# Side-chain swaps in a minibinder against a Bacteroidota VOC family protein

Target, a VOC family protein from Bacteroidota: MLFNFKVEFHQPFPDPYFKFNEAVSFVINCKDQDEVDYYWEALTSNGGEEGPCGWCKDKYGLSWQVIPIEYYELVNSEDPAVREKAMKTTMMQTKIILSELK

Starting minibinder: MKLKEEDFRVEIIEEKDEDGKVRYRISIYLPDGASIENSALAGSLEQAKEYAYEVVKILLDLFNEFDEKQ

Predicted structure:
Amino acid sequence: MLFNFKVEFHQPFPDPYFKFNEAVSFVINCKDQDEVDYYWEALTSNGGEEGPCGWCKDKYGLSWQVIPIEYYELVNSEDPAVREKAMKTTMMQTKIILSELK
Amino acid sequence: MKLKEEDFRVEIIEEKDEDGKVRYRISIYLPDGASIENSALAGSLEQAKEYAYEVVKILLDLFNEFDEKQ
Repeated sequence: MLFNFKVEFHQPFPDPYFKFNEAVSFVINCKDQDEVDYYWEALTSNGGEEGPCGWCKDKYGLSWQVIPIEYYELVNSEDPAVREKAMKTTMMQTKIILSELK
Repeated sequence: MKLKEEDFRVEIIEEKDEDGKVRYRISIYLPDGASIENSALAGSLEQAKEYAYEVVKILLDLFNEFDEKQ
């Protein structure tokens, strides 16, 4: 079942005492490398931290993955050489760099 | 450009996990077409809404601050 609703805030600032449960993270699906670069830097540059394999944390401690959509096509390719290259290379990265996966 | 709360679209989809339990997947869409999804499904609709609202607030804070500094 699909629920749609409009985002509305009465008090628009993040609540410093709000806690996600311990397993929650979010994925940003980006159309290209420029979007990856933008979101990665926006999340990590001011109190955040970089992590491995497309993972990072923001200054509030929330975990993110910043993933270009083409990554999913590479790691799910029917060609095992394409899959292996994408997966091995991603393991050596922090921010995902698409040109290195191909 | 300065993002506003009205620029986000939020969808919550009720799904069943592999154990048959009801879970809620959160999708948040940005005006440039980027999409944001949670990696762990929320256990109730109300929890999913709370997560979505807090994430949007965090994104507004982080991205607007970052854009001001560029």

All structures here, and all gains, losses and ties, were computed rather than measured.

## 1. I58W

The first variant carried I58W and was strongly disfavored by the calculation. Binder Ile58, in the helix, had rested against target Pro14, Phe20 and Tyr60. With tryptophan, the binder could no longer be placed reliably, suggesting that the double ring was too large for this space.

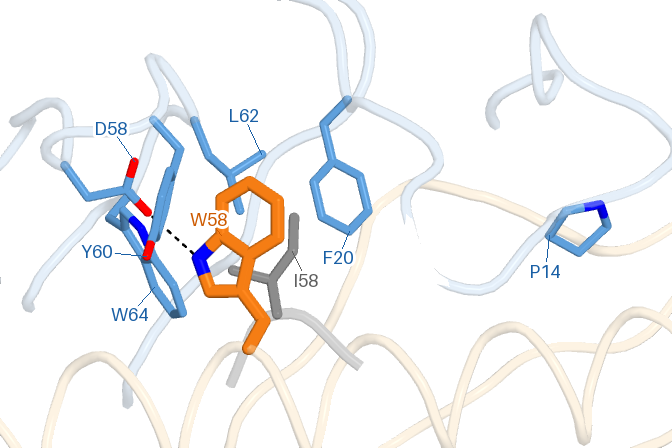
I58W near target Pro14, Phe20 and Tyr60, with the old side chain gray, the new one orange and the target's residues blue. Dashes in these pictures mark polar contacts in a single prediction; the text counts only contacts that most of the models share.

## 2. F63L

With F63L, predicted binding was much stronger. In the binder's helix, Phe63 had contacted target Tyr39, Ala42 and Leu43, whereas leucine lay against Tyr38 and Tyr39. A smaller, flexible hydrophobic group probably fitted this target helix more comfortably than a rigid ring. The variant became the incumbent, the design on which further swaps were made.

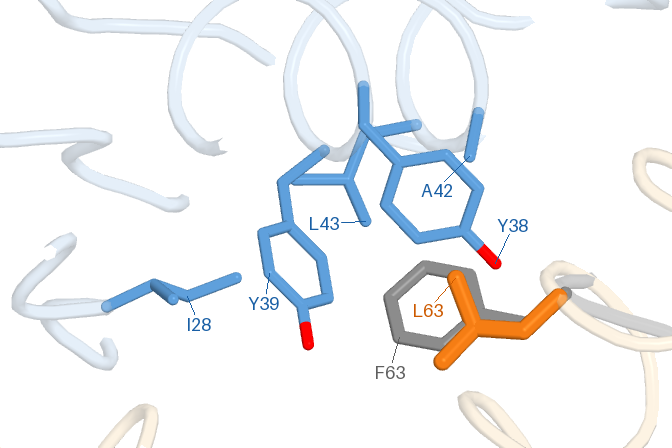
F63L beside target Tyr38, Tyr39, Ala42 and Leu43.

## 3. F66Y

F66Y was predicted to be harmless but no help. Either ring at this position in the binder's helix met target Tyr38, Glu41 and Ala42. The added hydroxyl found no hydrogen-bond partner on the target, and the swap was not kept.

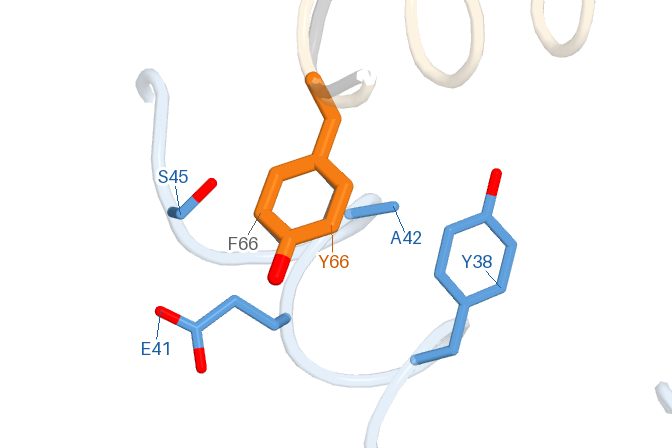
F66Y beside target Tyr38, Glu41 and Ala42.

## 4. L59F, E65Q and D67S

Combining L59F, E65Q and D67S in the helix gave a variant inferior by the score. Binder Phe59 added target Ile28 and Tyr39 to leucine's contact with Trp64, and Gln65 hydrogen-bonded to target Asn46 and Lys59. However, Ser67 lost aspartate's hydrogen bond to target Tyr38, and binder Ile36 parted from target Ile28. Crowding or the lost bond may have outweighed the gains.

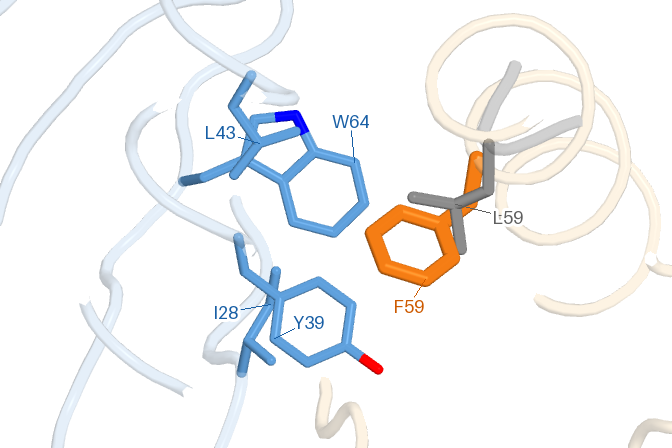
L59F among target Ile28, Tyr39, Leu43 and Trp64.

## 5. Y24L

The Y24L variant was predicted to bind more weakly. Tyr24, on the binder's second strand, had only grazed target Phe3, and leucine made no lasting contact. So small a difference hardly explained the result; the tyrosine may have supported the binder's own fold.

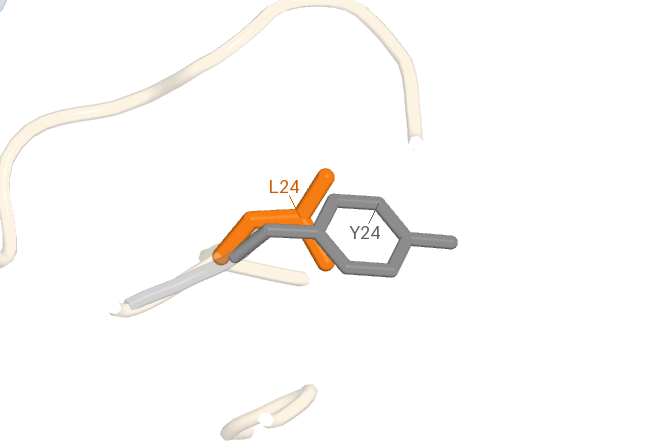
Y24L, with the old binder superimposed on the new model and no target residue close enough to draw.

## 6. F8R, Y24F and E37L

Together, F8R, Y24F and E37L were predicted to be very harmful. Arg8, in a binder loop, reached target Phe9, while Phe24 made no lasting contact. Leu37 kept the main-chain hydrogen bond to target Val27, which requires no particular side chain. Elsewhere, binder Ile36, Tyr51 and Glu54 lost contact with target Ile28, Phe18 and Pro14, respectively. No single swap could be blamed.

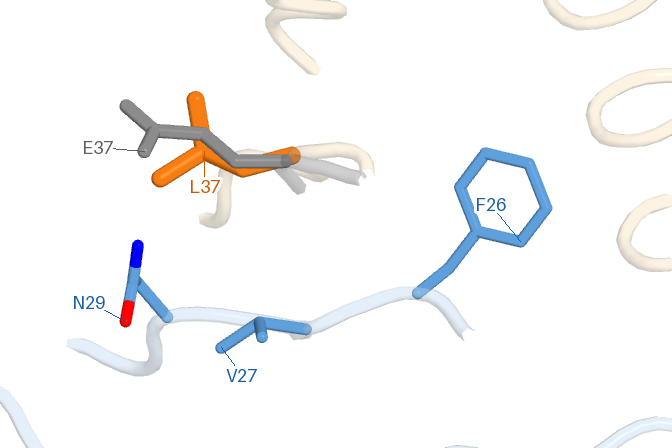
E37L beside target Phe26, Val27 and Asn29.

## 7. I13H, E37D and E54T

I13H, E37D and E54T left predicted binding about the same. Binder His13 largely withdrew from target Leu2, while Asp37 kept the main-chain bond to target Val27 and added a hydrogen bond to Asn29. Binder Glu54 had touched target Pro14, Asp15, Phe18 and Phe20, but the shorter threonine reached only Phe20. Gains and losses may have cancelled, and the incumbent stayed.

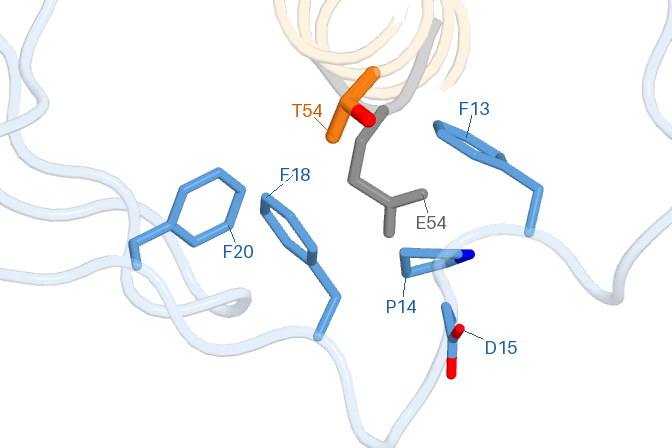
E54T near target Pro14, Asp15, Phe18 and Phe20.

## 8. N38T, E54Y and F66L

The calculation disfavored the set N38T, E54Y and F66L. Binder Thr38 and Leu66 kept their predecessors' partners. Tyr54 lay against target Pro14, Phe18 and Phe20 but lacked glutamate's hydrogen bond to the Asp15 backbone, and binder Val55 lost target Phe20 and Trp64. Since the previous variant had shed that bond without penalty, disturbed packing seemed the likelier cause.

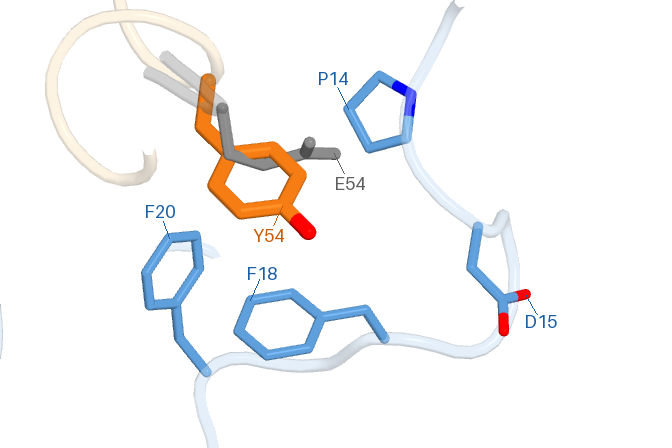
E54Y near target Pro14, Asp15, Phe18 and Phe20.

## 9. L59K

L59K made the design far inferior by the score. Binder Leu59 had rested on target Trp64, and with lysine no dependable arrangement of the complex emerged. Burying a charge in this hydrophobic patch would strip it of water without an obvious compensating partner, a likely reason for the drop.

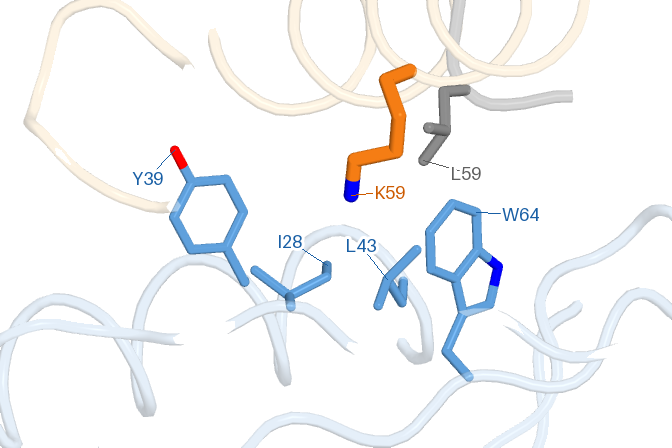
L59K among target Ile28, Tyr39, Leu43 and Trp64.

## 10. K57R, E65D and F66I

Predicted binding was weaker with K57R, E65D and F66I, all in the helix. Binder Arg57 still met target Phe9, Phe13 and Pro14, Asp65 still skimmed Asn46, and Ile66 kept phenylalanine's partners. Binder Leu62 gained target Leu43 while Asp61 lost its packing against Tyr60. These modest changes offered no clear explanation.

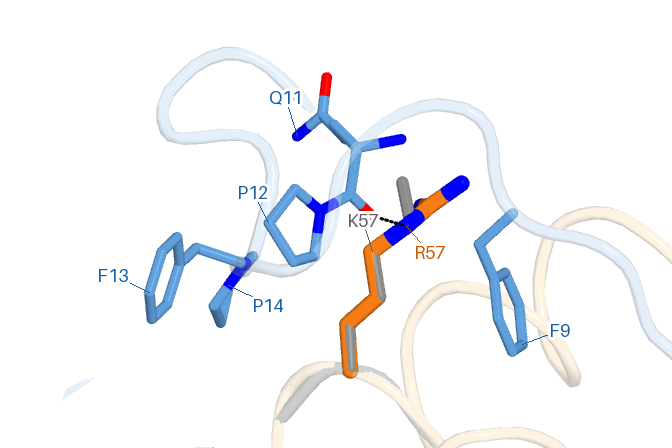
K57R beside target Phe9, Phe13 and Pro14.

## 11. E5D, E14R and V55M

The variant with E5D, E14R and V55M was predicted to bind much more weakly, and the binder shifted on the target. Its Asp5 lost target Val7 and Phe9, and Arg14 lost the main-chain bond to target Met1. In the helix, Val55 had touched target Phe20, Phe26 and Trp64, but methionine kept only Phe26. The longer chain may have fitted poorly among these rings, though its effect was not isolated.

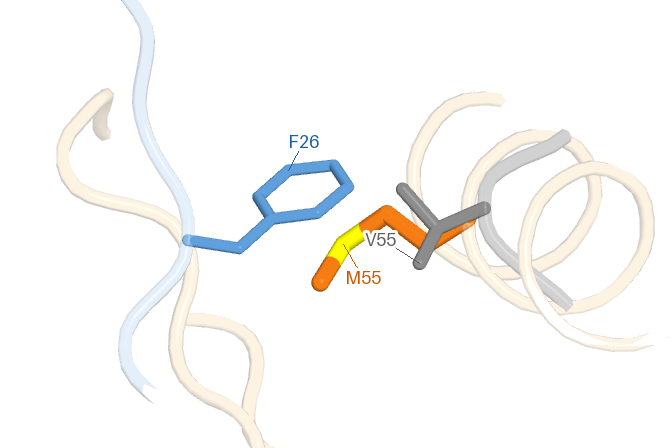
V55M beside target Phe26, with the old binder superimposed on the new model.

## 12. K57T

K57T was neutral by the score and was not retained. Binder Thr57 kept target Phe13 and Pro14 but not Phe9, and binder Glu54 lost its bond to the target's Asp15 backbone. Neither lysine's charge nor its reach appeared essential.

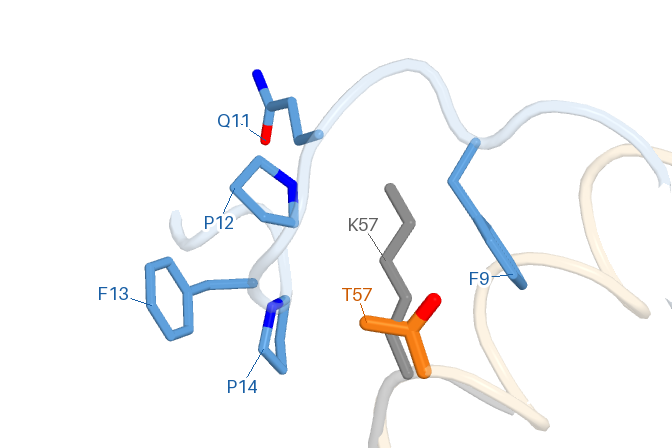
K57T near target Phe9, Phe13 and Pro14.

## 13. E6H, S35L and L60F

E6H, S35L and L60F were jointly predicted to be harmful. Binder position 6 stayed clear of the target, Leu35 preserved the strand pairing with target Asn29, and Phe60 met target Phe9 more fully than leucine had. Binder Glu54 and Asp61, however, lost packing against target Pro14 and Tyr60. The new ring may have nudged the helix, but the cause remained uncertain.

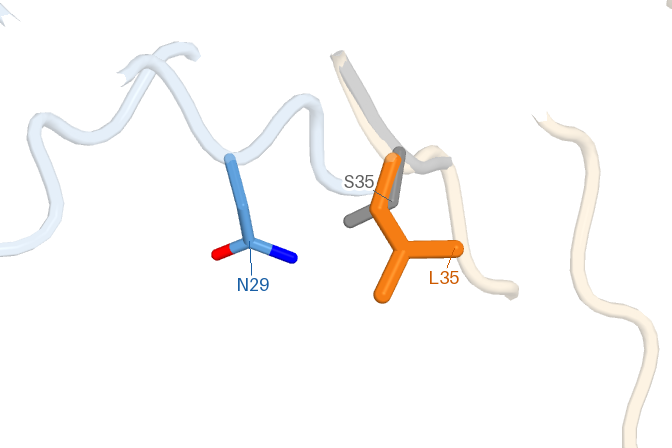
S35L beside target Asn29.

## 14. E11M, I36Y and E54Y

A variant bearing E11M, I36Y and E54Y was inferior by the score. Binder Met11 lost target Leu2, and Tyr54 moved toward target Pro16. On the third strand, Tyr36 gave up target Phe26 and hydrogen-bonded to Tyr39, which lost its contacts with binder Leu30 and Asp32. The large ring may have displaced existing interactions in making its own.

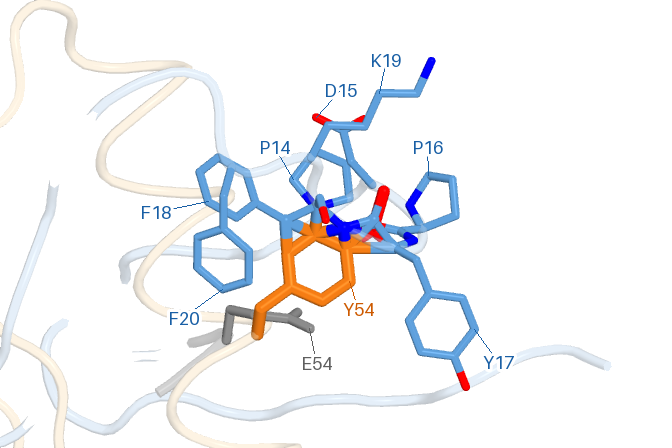
E54Y near target Asp15, Pro16, Phe18 and Phe20.

## 15. Y24F, I36D and Y51F

With Y24F, I36D and Y51F, predicted binding was far weaker and the binder moved. Its Phe24 had no lasting target contact, and Phe51 traded target Phe18 and Phe20 for Phe26 and Leu62. Asp36 abandoned isoleucine's partners, target Phe26 and Ile28. A carboxylate facing that hydrophobic surface was a plausible, though unisolated, cause.

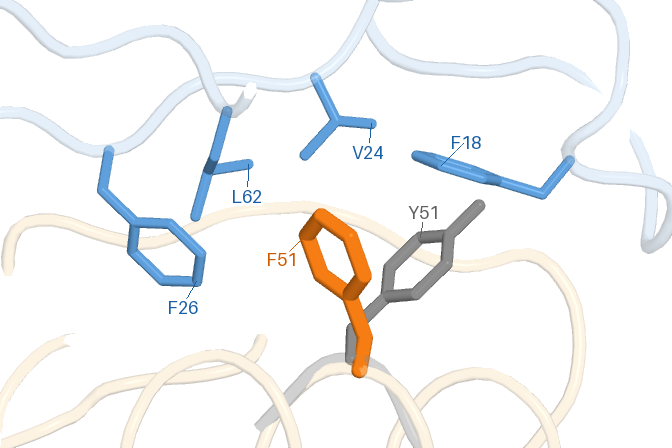
Y51F near target Phe18, Val24, Phe26 and Leu62, with the old binder superimposed on the new model.

## 16. S35T, Y51E and L62V

The calculation favored the combination of S35T, Y51E and L62V. Binder Thr35 kept the main-chain bond to target Asn29, and its branched side chain is of a kind that suits strands. Glu51 retained target Phe20 and Val24 but released Phe18. Binder Val62 touched target Leu43, whereas leucine had lain against Asp58, Lys59 and Tyr60. Smaller side chains may have let the helix settle, but credit could not be divided. All three swaps joined F63L in the new incumbent.

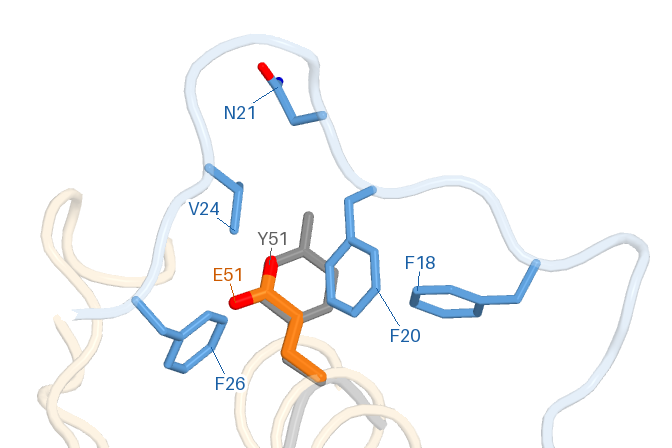
Y51E near target Phe18, Phe20 and Val24.

## 17. I58V, V62E and L63F

I58V, V62E and L63F produced a variant far inferior by the score. Binder Val58 kept target Tyr60 but lost Pro14, Phe20 and Leu62. Binder Glu62 brought a negative charge close to target Asp58, and Phe63 undid an earlier helpful swap. An underfilled pocket, repulsion and the restored ring could all have contributed.

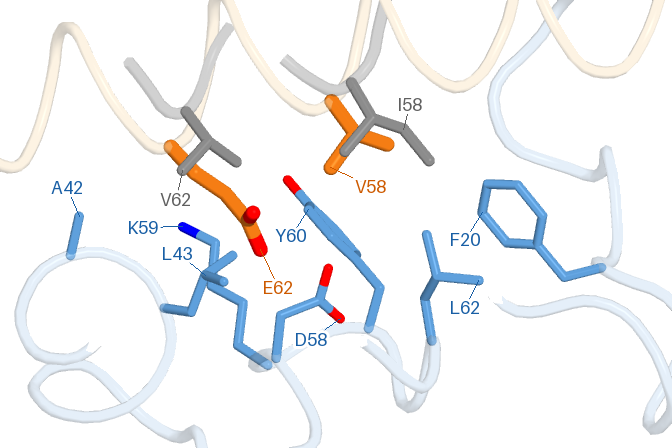
V62E and I58V near target Phe20, Leu43, Asp58 and Tyr60.

## 18. E14R, I36V and K69N

E14R, I36V and K69N were predicted to be harmless overall, although the binder shifted. Its Val36 preserved isoleucine's contacts with target Phe26, Ile28 and Trp64, and Asn69, like lysine, only brushed target Asn46. Arg14 again lost the bond to target Met1, so that loss alone probably did not explain variant 11. The incumbent stayed.

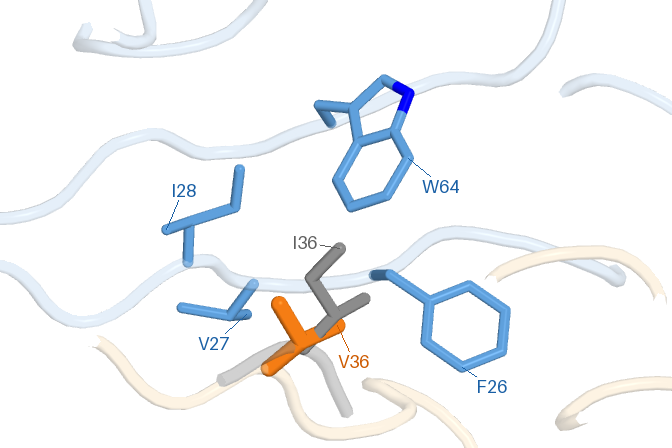
I36V beside target Phe26, Ile28 and Trp64.

## 19. F66Y

Tried on the newer incumbent, F66Y again left predicted binding essentially unchanged. The binder's ring met target Tyr38, Glu41 and Ala42 with or without the hydroxyl, and phenylalanine was retained.

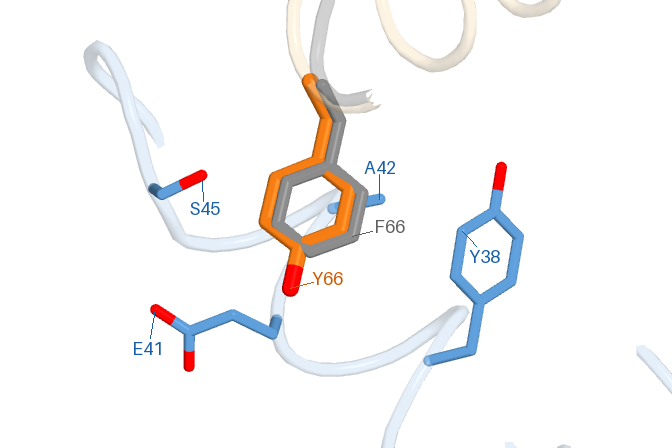
F66Y alongside target Tyr38, Glu41 and Ala42.

## The resulting design

The best design was variant 16, carrying S35T, Y51E, L62V and F63L. It was far superior to the start by the score, and its interface was predicted with confidence.

Final minibinder: MKLKEEDFRVEIIEEKDEDGKVRYRISIYLPDGATIENSALAGSLEQAKEEAYEVVKILLDVLNEFDEKQ

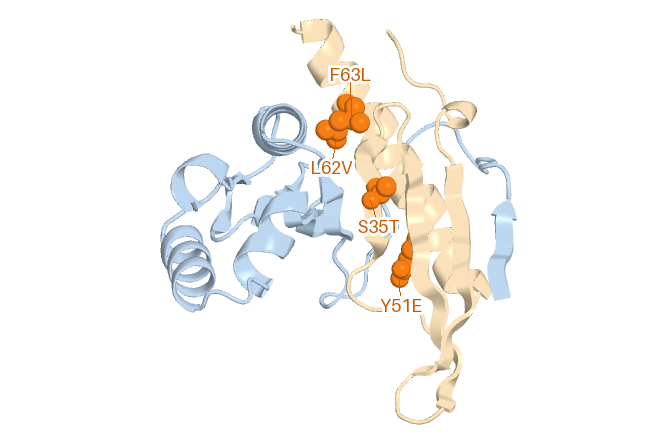
The final complex, with the target pale blue, the binder pale orange and the side chains that differ from the start as orange spheres.

## What the predictions favor

The modelled interface rested on strand pairing and hydrophobic packing. Binder positions 35, 37 and 39 made main-chain bonds to target Asn29, Val27 and Ser25. Binder Ile36, Val55, Ile58 and Leu59 covered target Phe20, Phe26, Ile28, Tyr60 and Trp64, a surface where the predictions favored aliphatic side chains of moderate size. Tryptophan at 58 and lysine at 59 were each strongly disfavored alone. Tyrosine or aspartate at 36 and methionine at 55 appeared only in losing combinations, whereas valine at 36 was tolerated.

Facing the target helix around Tyr38 and Tyr39, the predictions clearly preferred leucine to phenylalanine at binder position 63 and accepted phenylalanine or tyrosine at 66. Valine at 62 belonged to a favored set, along with Thr35 and Glu51, while an acid at 62, near target Asp58, seemed best avoided. Binder positions 54 and 57 tolerated threonine, but Tyr24 appeared worth keeping despite its slight contact. Overall, the predictions favored a close, uncharged fit against the target's aromatic residues over extra bulk.